# Ranking antibody variants against a RelE/StbE toxin

The target is the RelE/StbE replicon stabilization toxin: MRHSFEVSKSLEKEMEKLQKKNKRRFEALLSKMGEILDNPYHFKPLRHDMKGLRRVHIDKSFVLVFEIVEAENKVIFWDIAHHDDIYK

The starting antibody Fv, numbered sequentially along each chain: VH: EVQLVESGGGLVQPGRSLRLSCTASGFLLALYAMSWVRQAPGKGLEWVAEITDRVQPPHTEYAESVKGRFTISRDDSKSIVYLQMNSLRTEDTALYYCTRINEASDLNSDKHYSYMLVWGKGTTVTVSS VL: DIQMTQSPSSVSASVGDRVTITCRASQSISNYLNWYQQKPGKAPKLLIYAASRLQSGVPSRFSGSGSGTDFTLTISSLQPEDFASYFCQQDYSDRKTFGGGTKVEME

Predicted structure:
Amino acid sequence: MRHSFEVSKSLEKEMEKLQKKNKRRFEALLSKMGEILDNPYHFKPLRHDMKGLRRVHIDKSFVLVFEIVEAENKVIFWDIAHHDDIYK
Amino acid sequence: EVQLVESGGGLVQPGRSLRLSCTASGFLLALYAMSWVRQAPGKGLEWVAEITDRVQPPHTEYAESVKGRFTISRDDSKSIVYLQMNSLRTEDTALYYCTRINEASDLNSDKHYSYMLVWGKGTTVTVSS
Amino acid sequence: DIQMTQSPSSVSASVGDRVTITCRASQSISNYLNWYQQKPGKAPKLLIYAASRLQSGVPSRFSGSGSGTDFTLTISSLQPEDFASYFCQQDYSDRKTFGGGTKVEME
């Protein structure tokens, strides 16, 4: 069973930039999104986030932030950020 | 603004080939499954082919009437979807629409719905000797 | 492939009439049924997905019902802009199919 998905407007804009400027990271992001949709519960929620936002590395430097919307069997992909920026 | 613009239609002889293009703007093509639907003059709608988004496992599907002759493909860096049509027949004469597919799911039933939400204006293919 | 039989093929109606269009699948398709409207010279427009779910921006006079093999699109009070052709489409199979269409025309 696979979840449906939605991508935030801000992440979509970042993905457009990646597609043009860093195709390798863009492809890694697409691959990781697919892996998440196969088993979104494999990835732990952020400890301090009451909404249950989850994170996963797409490469050594960047992290994808997402949320599971259980009522709709859907994953929302919210943002991609540098590893150093996500704990601020 | 979200738009789909089809091109590449024309008049061709039976047995020949033609490639249709669908140029997408206003959205990131890689995130969407895409489809071709055709309509012969004065007739109803016929689904032709479909290709998955770049997040899902790669898959294409074809109507039985075109399988083996038509190939759907995508070039996401150019924001274009293609329909390669080989061995054209007179019954392939139609207005060809490109469509963007939206999806929804149910939690309790594991059901997965899809529907053709965004449509282009179409491009006309006429196959005649 | 799943055949979709749509009836009637045409209907003559007046503004204000209740119009009912039916669609029958050759096998059970659960609720995997979409309805589209098409005006002359225009691309189709989605009205309803999942048999009964109204697409955003579609007037509430449109409603859909059914499950399994028998489905109905209802226009509760026909408006001048509703004269058009209507198509059902099954989304159960990987190979989608449309019904033959129903033309709703002015009496």

All structures and binding outcomes here are computed predictions; none is measured.

## Heavy-chain E103Q

Problem: Heavy-chain E103, in CDR-H3, has no steady target contact. Does removing its charge matter?

Solution: The candidate is predicted to bind much more tightly and becomes the reference, the base for later candidates until one beats it. Q103 only grazes target S4, but heavy-chain V55, N108 and H112 gain contacts with target L37, A71 and N73 respectively, while heavy-chain L107 leaves A71. Neutralization may help the loop settle near an acidic target stretch.

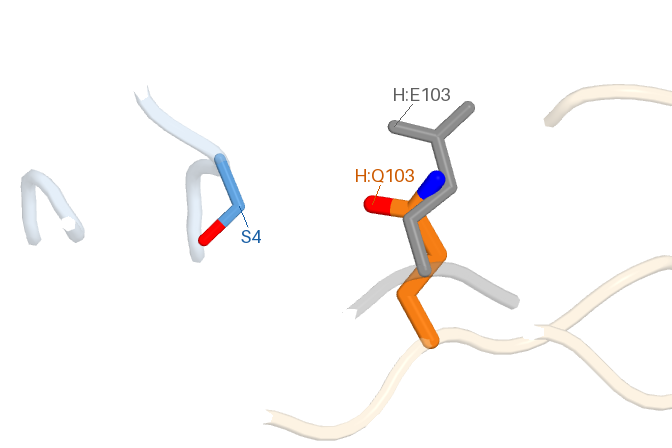
Heavy-chain E103Q beside target S4, with the old side chain gray, the new orange and target residues blue. In every panel, a dashed line is a polar contact in that particular model; a bond that most other predictions lack is treated as absent in the text.

## Heavy-chain Q56L

Problem: Heavy-chain Q56, in CDR-H2, hydrogen-bonds to target R2. How does leucine compare?

Solution: Binding is predicted to be much weaker. Leucine rests against R2 but cannot supply the hydrogen bond, a likely cause. Contacts with target L37 and N73 also lapse.

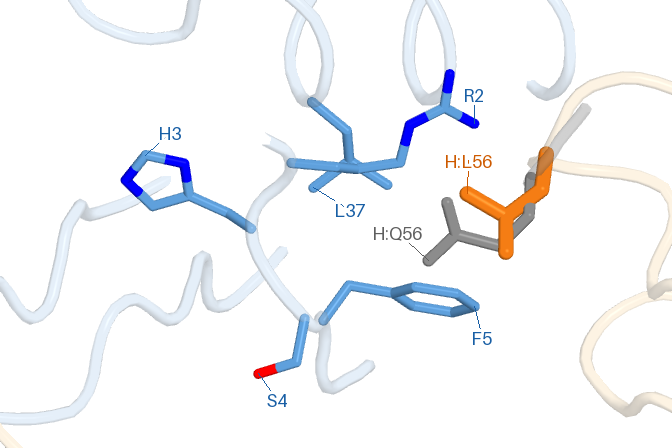
Heavy-chain Q56L near target R2 and L37.

## Heavy-chain L28I+V55S+S105L

Problem: Heavy-chain L28 (CDR-H1) touches target E12, M15, E16 and F26. Heavy-chain V55 (CDR-H2) meets target F5, M33 and L37, and heavy-chain S105 (CDR-H3) hydrogen-bonds to target S4. What if all three change?

Solution: The combination is computed to be strongly unfavorable. The pose shifts: I28 loses a backbone hydrogen bond to E12, S55 leaves the hydrophobic patch, and L105 trades its S4 bond for packing. Any of these could be responsible.

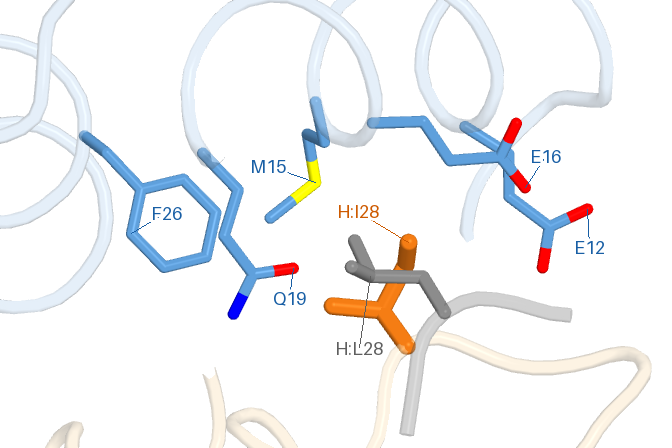
Heavy-chain L28I near target E12, M15 and F26.

## Heavy-chain S105Y

Problem: Heavy-chain S105 bonds to target S4 and lies against E72. What does a larger hydroxyl-bearing residue do?

Solution: Tyrosine is predicted to be very damaging. It contacts target A71 and E72, but the S4 bond disappears, as does the backbone bond between heavy-chain N108 and A71. The site probably needs a small polar side chain.

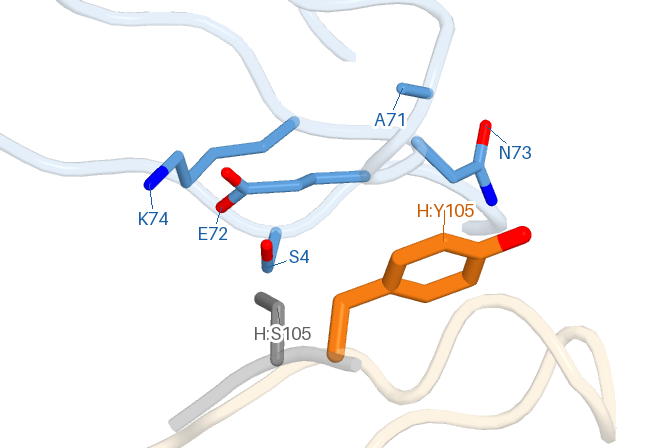
Heavy-chain S105Y near target S4, A71 and E72.

## Heavy-chain L28I+L31F+Y32L

Problem: In CDR-H1, heavy-chain L28 and L31 share target E12 and M15, while heavy-chain Y32 has no steady contact. What comes of reshaping all three?

Solution: This candidate is predicted to bind much more weakly. No reliable pose emerges, so contacts cannot tell us why.

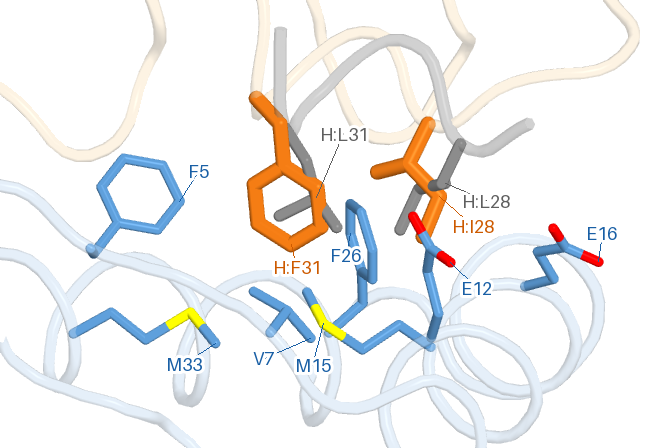
Heavy-chain L28I+L31F near target V7, E12 and M15.

## Heavy-chain L28F

Problem: Heavy-chain L28 sits against target E12, M15, E16 and F26. How does an aromatic ring fare?

Solution: The replacement is computed to be strongly unfavorable. Phenylalanine keeps those contacts and adds target Q19, so the contacts alone do not explain it. Shape may matter more than reach.

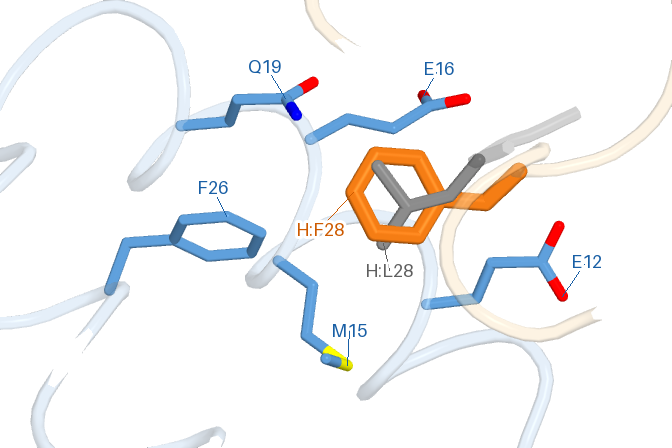
Heavy-chain L28F near target M15, Q19 and F26.

## Heavy-chain L28Y

Problem: What about tyrosine in place of heavy-chain L28, beside target M15 and F26?

Solution: Much weaker binding is predicted, with no dependable pose. Taken with phenylalanine, this suggests that aromatic rings fit poorly here.

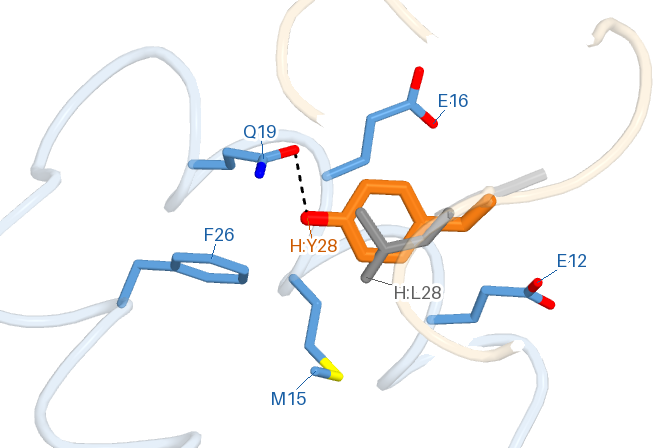
Heavy-chain L28Y near target E12, M15 and F26.

## Heavy-chain Q56W+P57E+S109M

Problem: Heavy-chain Q56 and P57 contact target R2, while heavy-chain S109, in CDR-H3, brushes target A71 and E72. What do added bulk and an acid bring?

Solution: Together they are predicted to be very damaging. W56 lies against target R2 and L37 without the hydrogen bond, E57 hardly reaches R2, and M109 has no steady partner. The lost bond may contribute, as with Q56L.

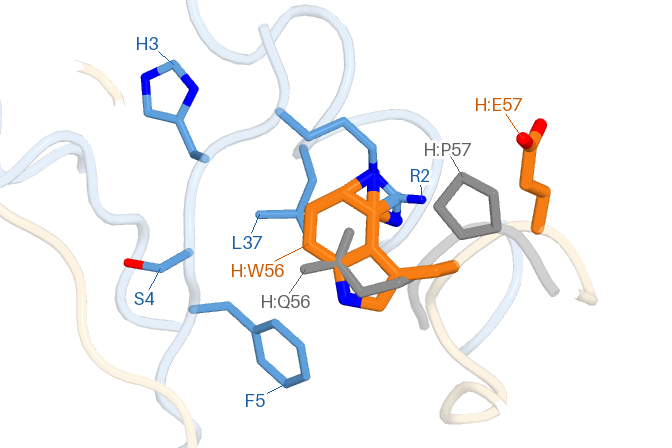
Heavy-chain Q56W+P57E near target R2 and L37.

## Heavy-chain H112Y

Problem: Heavy-chain H112, in CDR-H3, touches target S4 and N73 and hydrogen-bonds to the N73 backbone. Does a larger ring suit it?

Solution: The candidate is predicted to bind far more weakly. Tyrosine loses those contacts and only skims target R2 and H3, perhaps because it is too long.

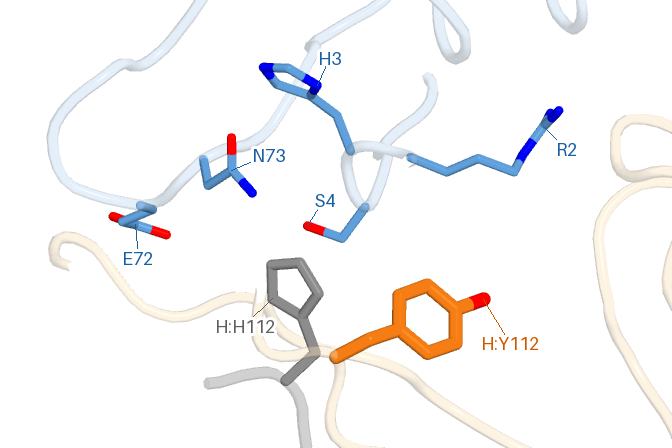
Heavy-chain H112Y near target R2, S4 and N73.

## Heavy-chain V55I

Problem: Heavy-chain V55 nestles against target F5, M33 and L37. What does one more carbon do?

Solution: Isoleucine is predicted to be tolerated, ranking about level, and the reference keeps valine. It covers the same patch, which apparently accepts either branched hydrophobic residue.

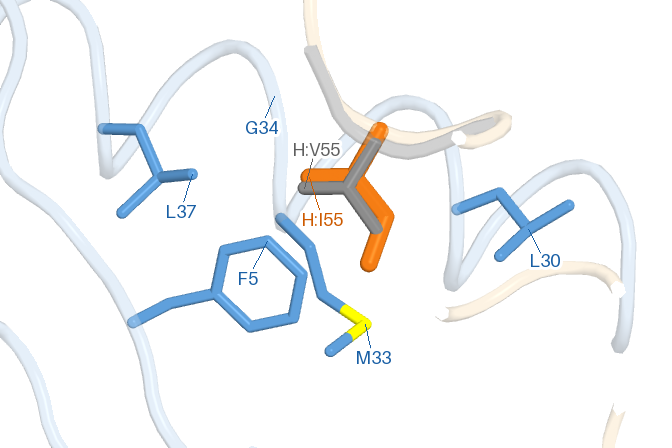
Heavy-chain V55I near target F5, M33 and L37.

## Heavy-chain V55D

Problem: Besides covering that patch, heavy-chain V55 makes a backbone hydrogen bond to target R2. How does aspartate fare?

Solution: It is computed to be highly unfavorable, and its pose is uncertain. Burying a charge among hydrophobic residues is the likely cost.

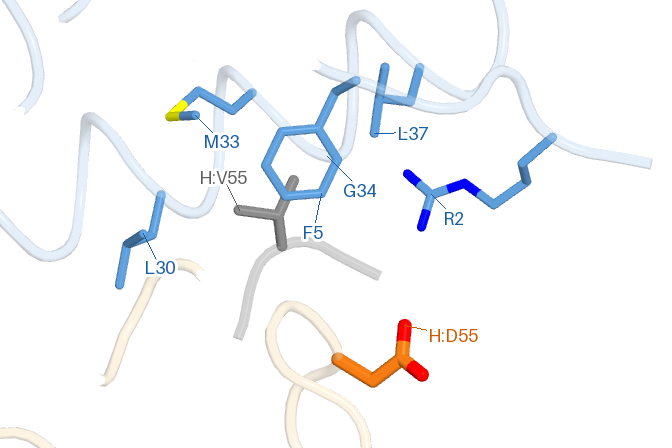
Heavy-chain V55D laid onto the reference pose, near target R2, F5 and M33.

## Heavy-chain R54K+S105G+S109T

Problem: Heavy-chain R54, in CDR-H2, forms a salt bridge with target E27 and touches L30. Heavy-chain S105 bonds to target S4, and heavy-chain S109 grazes target A71 and E72. Do modest replacements register?

Solution: The candidate is predicted to bind more weakly. K54 loses the salt bridge and G105 the S4 bond, while T109 stays peripheral. Their effects cannot be separated.

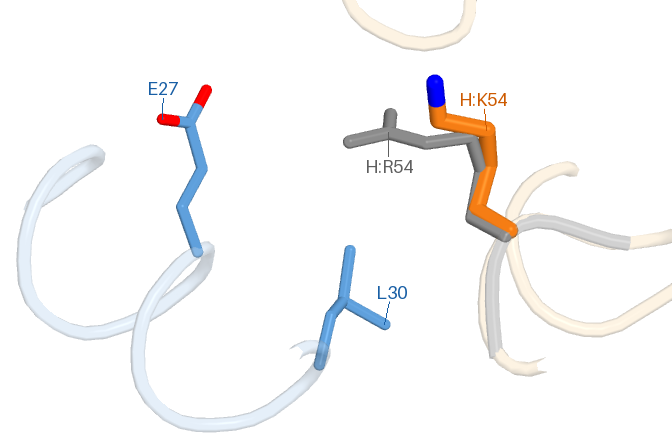
Heavy-chain R54K near target E27 and L30.

## Heavy-chain D53E

Problem: Heavy-chain D53, in CDR-H2, leans on target F5. What if the acid is longer?

Solution: Glutamate is predicted to be very damaging. It still touches F5, while heavy-chain H112 loses its packing against target N73 and heavy-chain A30 reaches target L30. The extra length may disturb the fit, though the contacts give no clear cause.

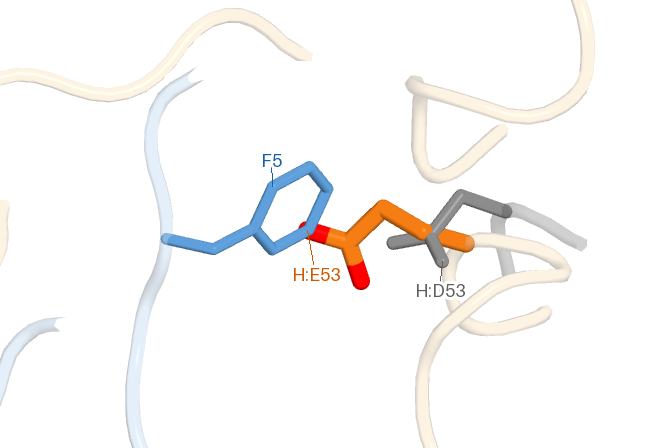
Heavy-chain D53E beside target F5.

## Heavy-chain F27G

Problem: Heavy-chain F27, in CDR-H1, only brushes target E12 and E16. What happens without its ring?

Solution: Weaker binding is predicted. Glycine keeps the same faint contacts, so the ring may instead support the loop's shape.

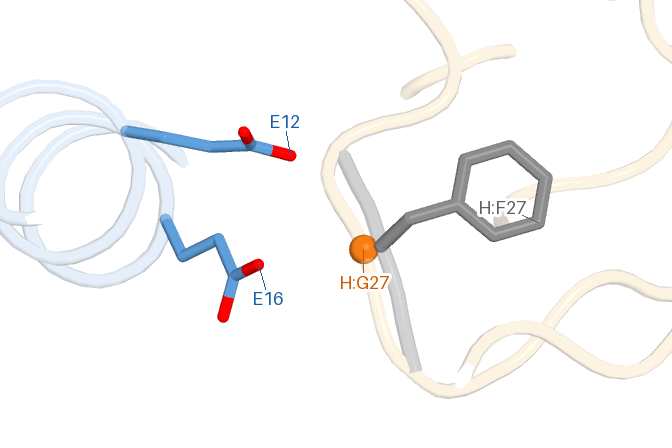
Heavy-chain F27G near target E12 and E16.

## Heavy-chain F27M+R54L+S105D

Problem: Heavy-chain F27 skims target E12 and E16, while heavy-chain R54 and S105 bond to target E27 and S4 respectively. How does replacing this trio turn out?

Solution: It is computed to be strongly unfavorable. In a shifted pose, L54 takes over target F5 and M33 from heavy-chain V55, while M27 and D105 lack steady contacts. The rearrangement may be the cost, but no single replacement can be blamed.

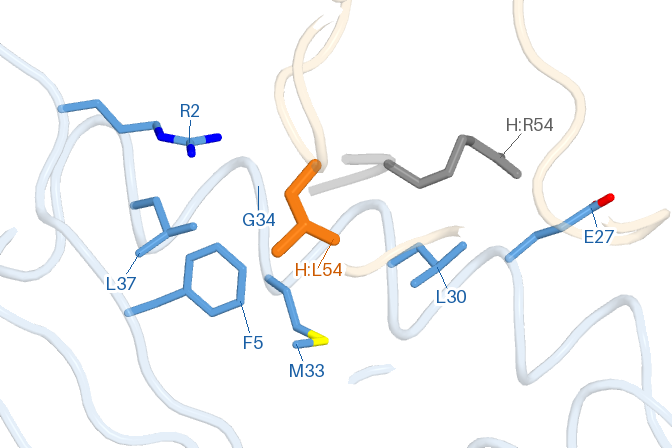
Heavy-chain R54L near target F5, E27 and M33.

## Heavy-chain D53N+R54L+L107S

Problem: Heavy-chain D53 touches target F5, heavy-chain R54 meets target E27 and L30, and heavy-chain L107, in CDR-H3, rests on target E72. What follows from removing two charges and shrinking that leucine?

Solution: The candidate is predicted to bind more tightly and becomes the reference. N53 keeps F5, L54 keeps L30, and S107 lightly touches target E70 through N73. Heavy-chain L31 gains F5, while heavy-chain V55 loses target L37. The salt bridge appears dispensable in this combination, though no replacement earns individual credit.

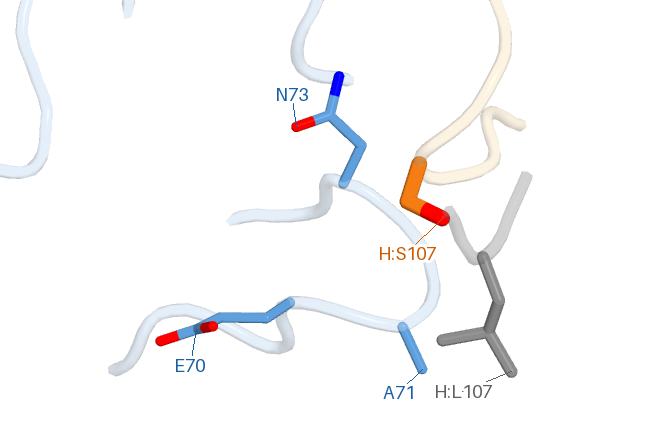
Heavy-chain L107S, with the old binder laid onto the new pose, near target E70, A71 and N73.

## Heavy-chain H112L

Problem: Heavy-chain H112 now lies against target M1. What does leucine do here?

Solution: It is predicted to be advantageous and is kept. L112 contacts target R2 and S4, suggesting that a compact aliphatic side chain fits this spot.

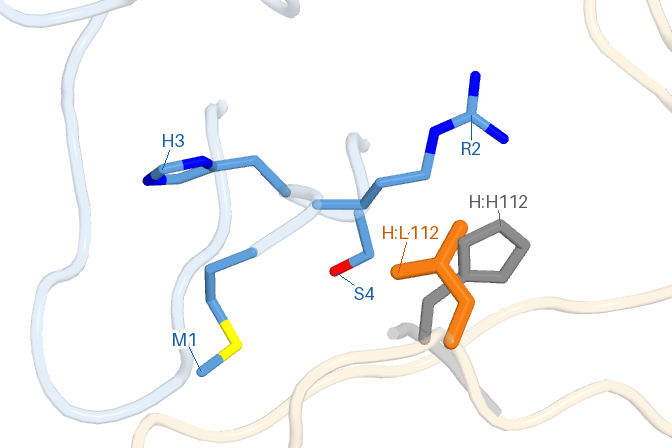
Heavy-chain H112L near target M1, R2 and S4.

## What the target wants from a binder

The best candidate carries heavy-chain D53N+R54L+E103Q+L107S+H112L and is predicted to bind much more tightly than the start, with a confidently modelled interface.

Its sequence: VH: EVQLVESGGGLVQPGRSLRLSCTASGFLLALYAMSWVRQAPGKGLEWVAEITNLVQPPHTEYAESVKGRFTISRDDSKSIVYLQMNSLRTEDTALYYCTRINQASDSNSDKLYSYMLVWGKGTTVTVSS VL: DIQMTQSPSSVSASVGDRVTITCRASQSISNYLNWYQQKPGKAPKLLIYAASRLQSGVPSRFSGSGSGTDFTLTISSLQPEDFASYFCQQDYSDRKTFGGGTKVEME

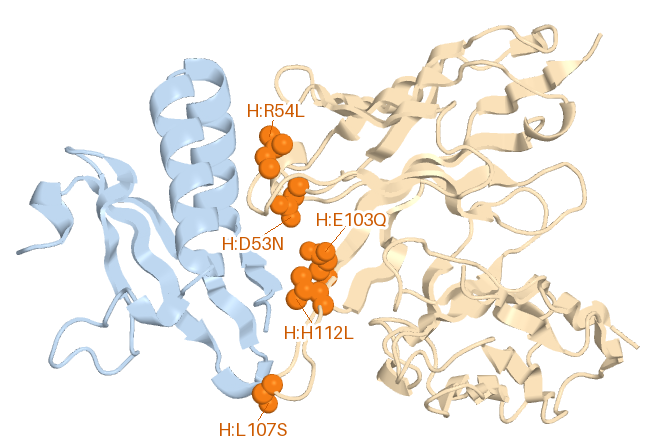
The final complex, target pale blue and binder pale orange, with side chains that differ from the start as orange spheres.

The predictions favor medium-sized aliphatic residues on the target's hydrophobic surface. Heavy-chain L28 and L31 together cover target F5, V7, M15 and F26. Heavy-chain L54 meets target L30, and valine or isoleucine at heavy-chain 55 covers target F5 and M33.

Around this core, they favor heavy-chain Q103 over the acid, leucine at 112, glutamine at 56, phenylalanine at 27 and a short side chain at 53. Heavy-chain S105 supplies hydrogen bonds to target S4, E72 and N73, and heavy-chain framework D76 makes a backbone hydrogen bond to target Q19.

On the heavy chain, the predictions argue against aromatics at 28, tyrosine at 105 or 112, aspartate at 55, glutamate at 53, leucine at 56 and glycine at 27.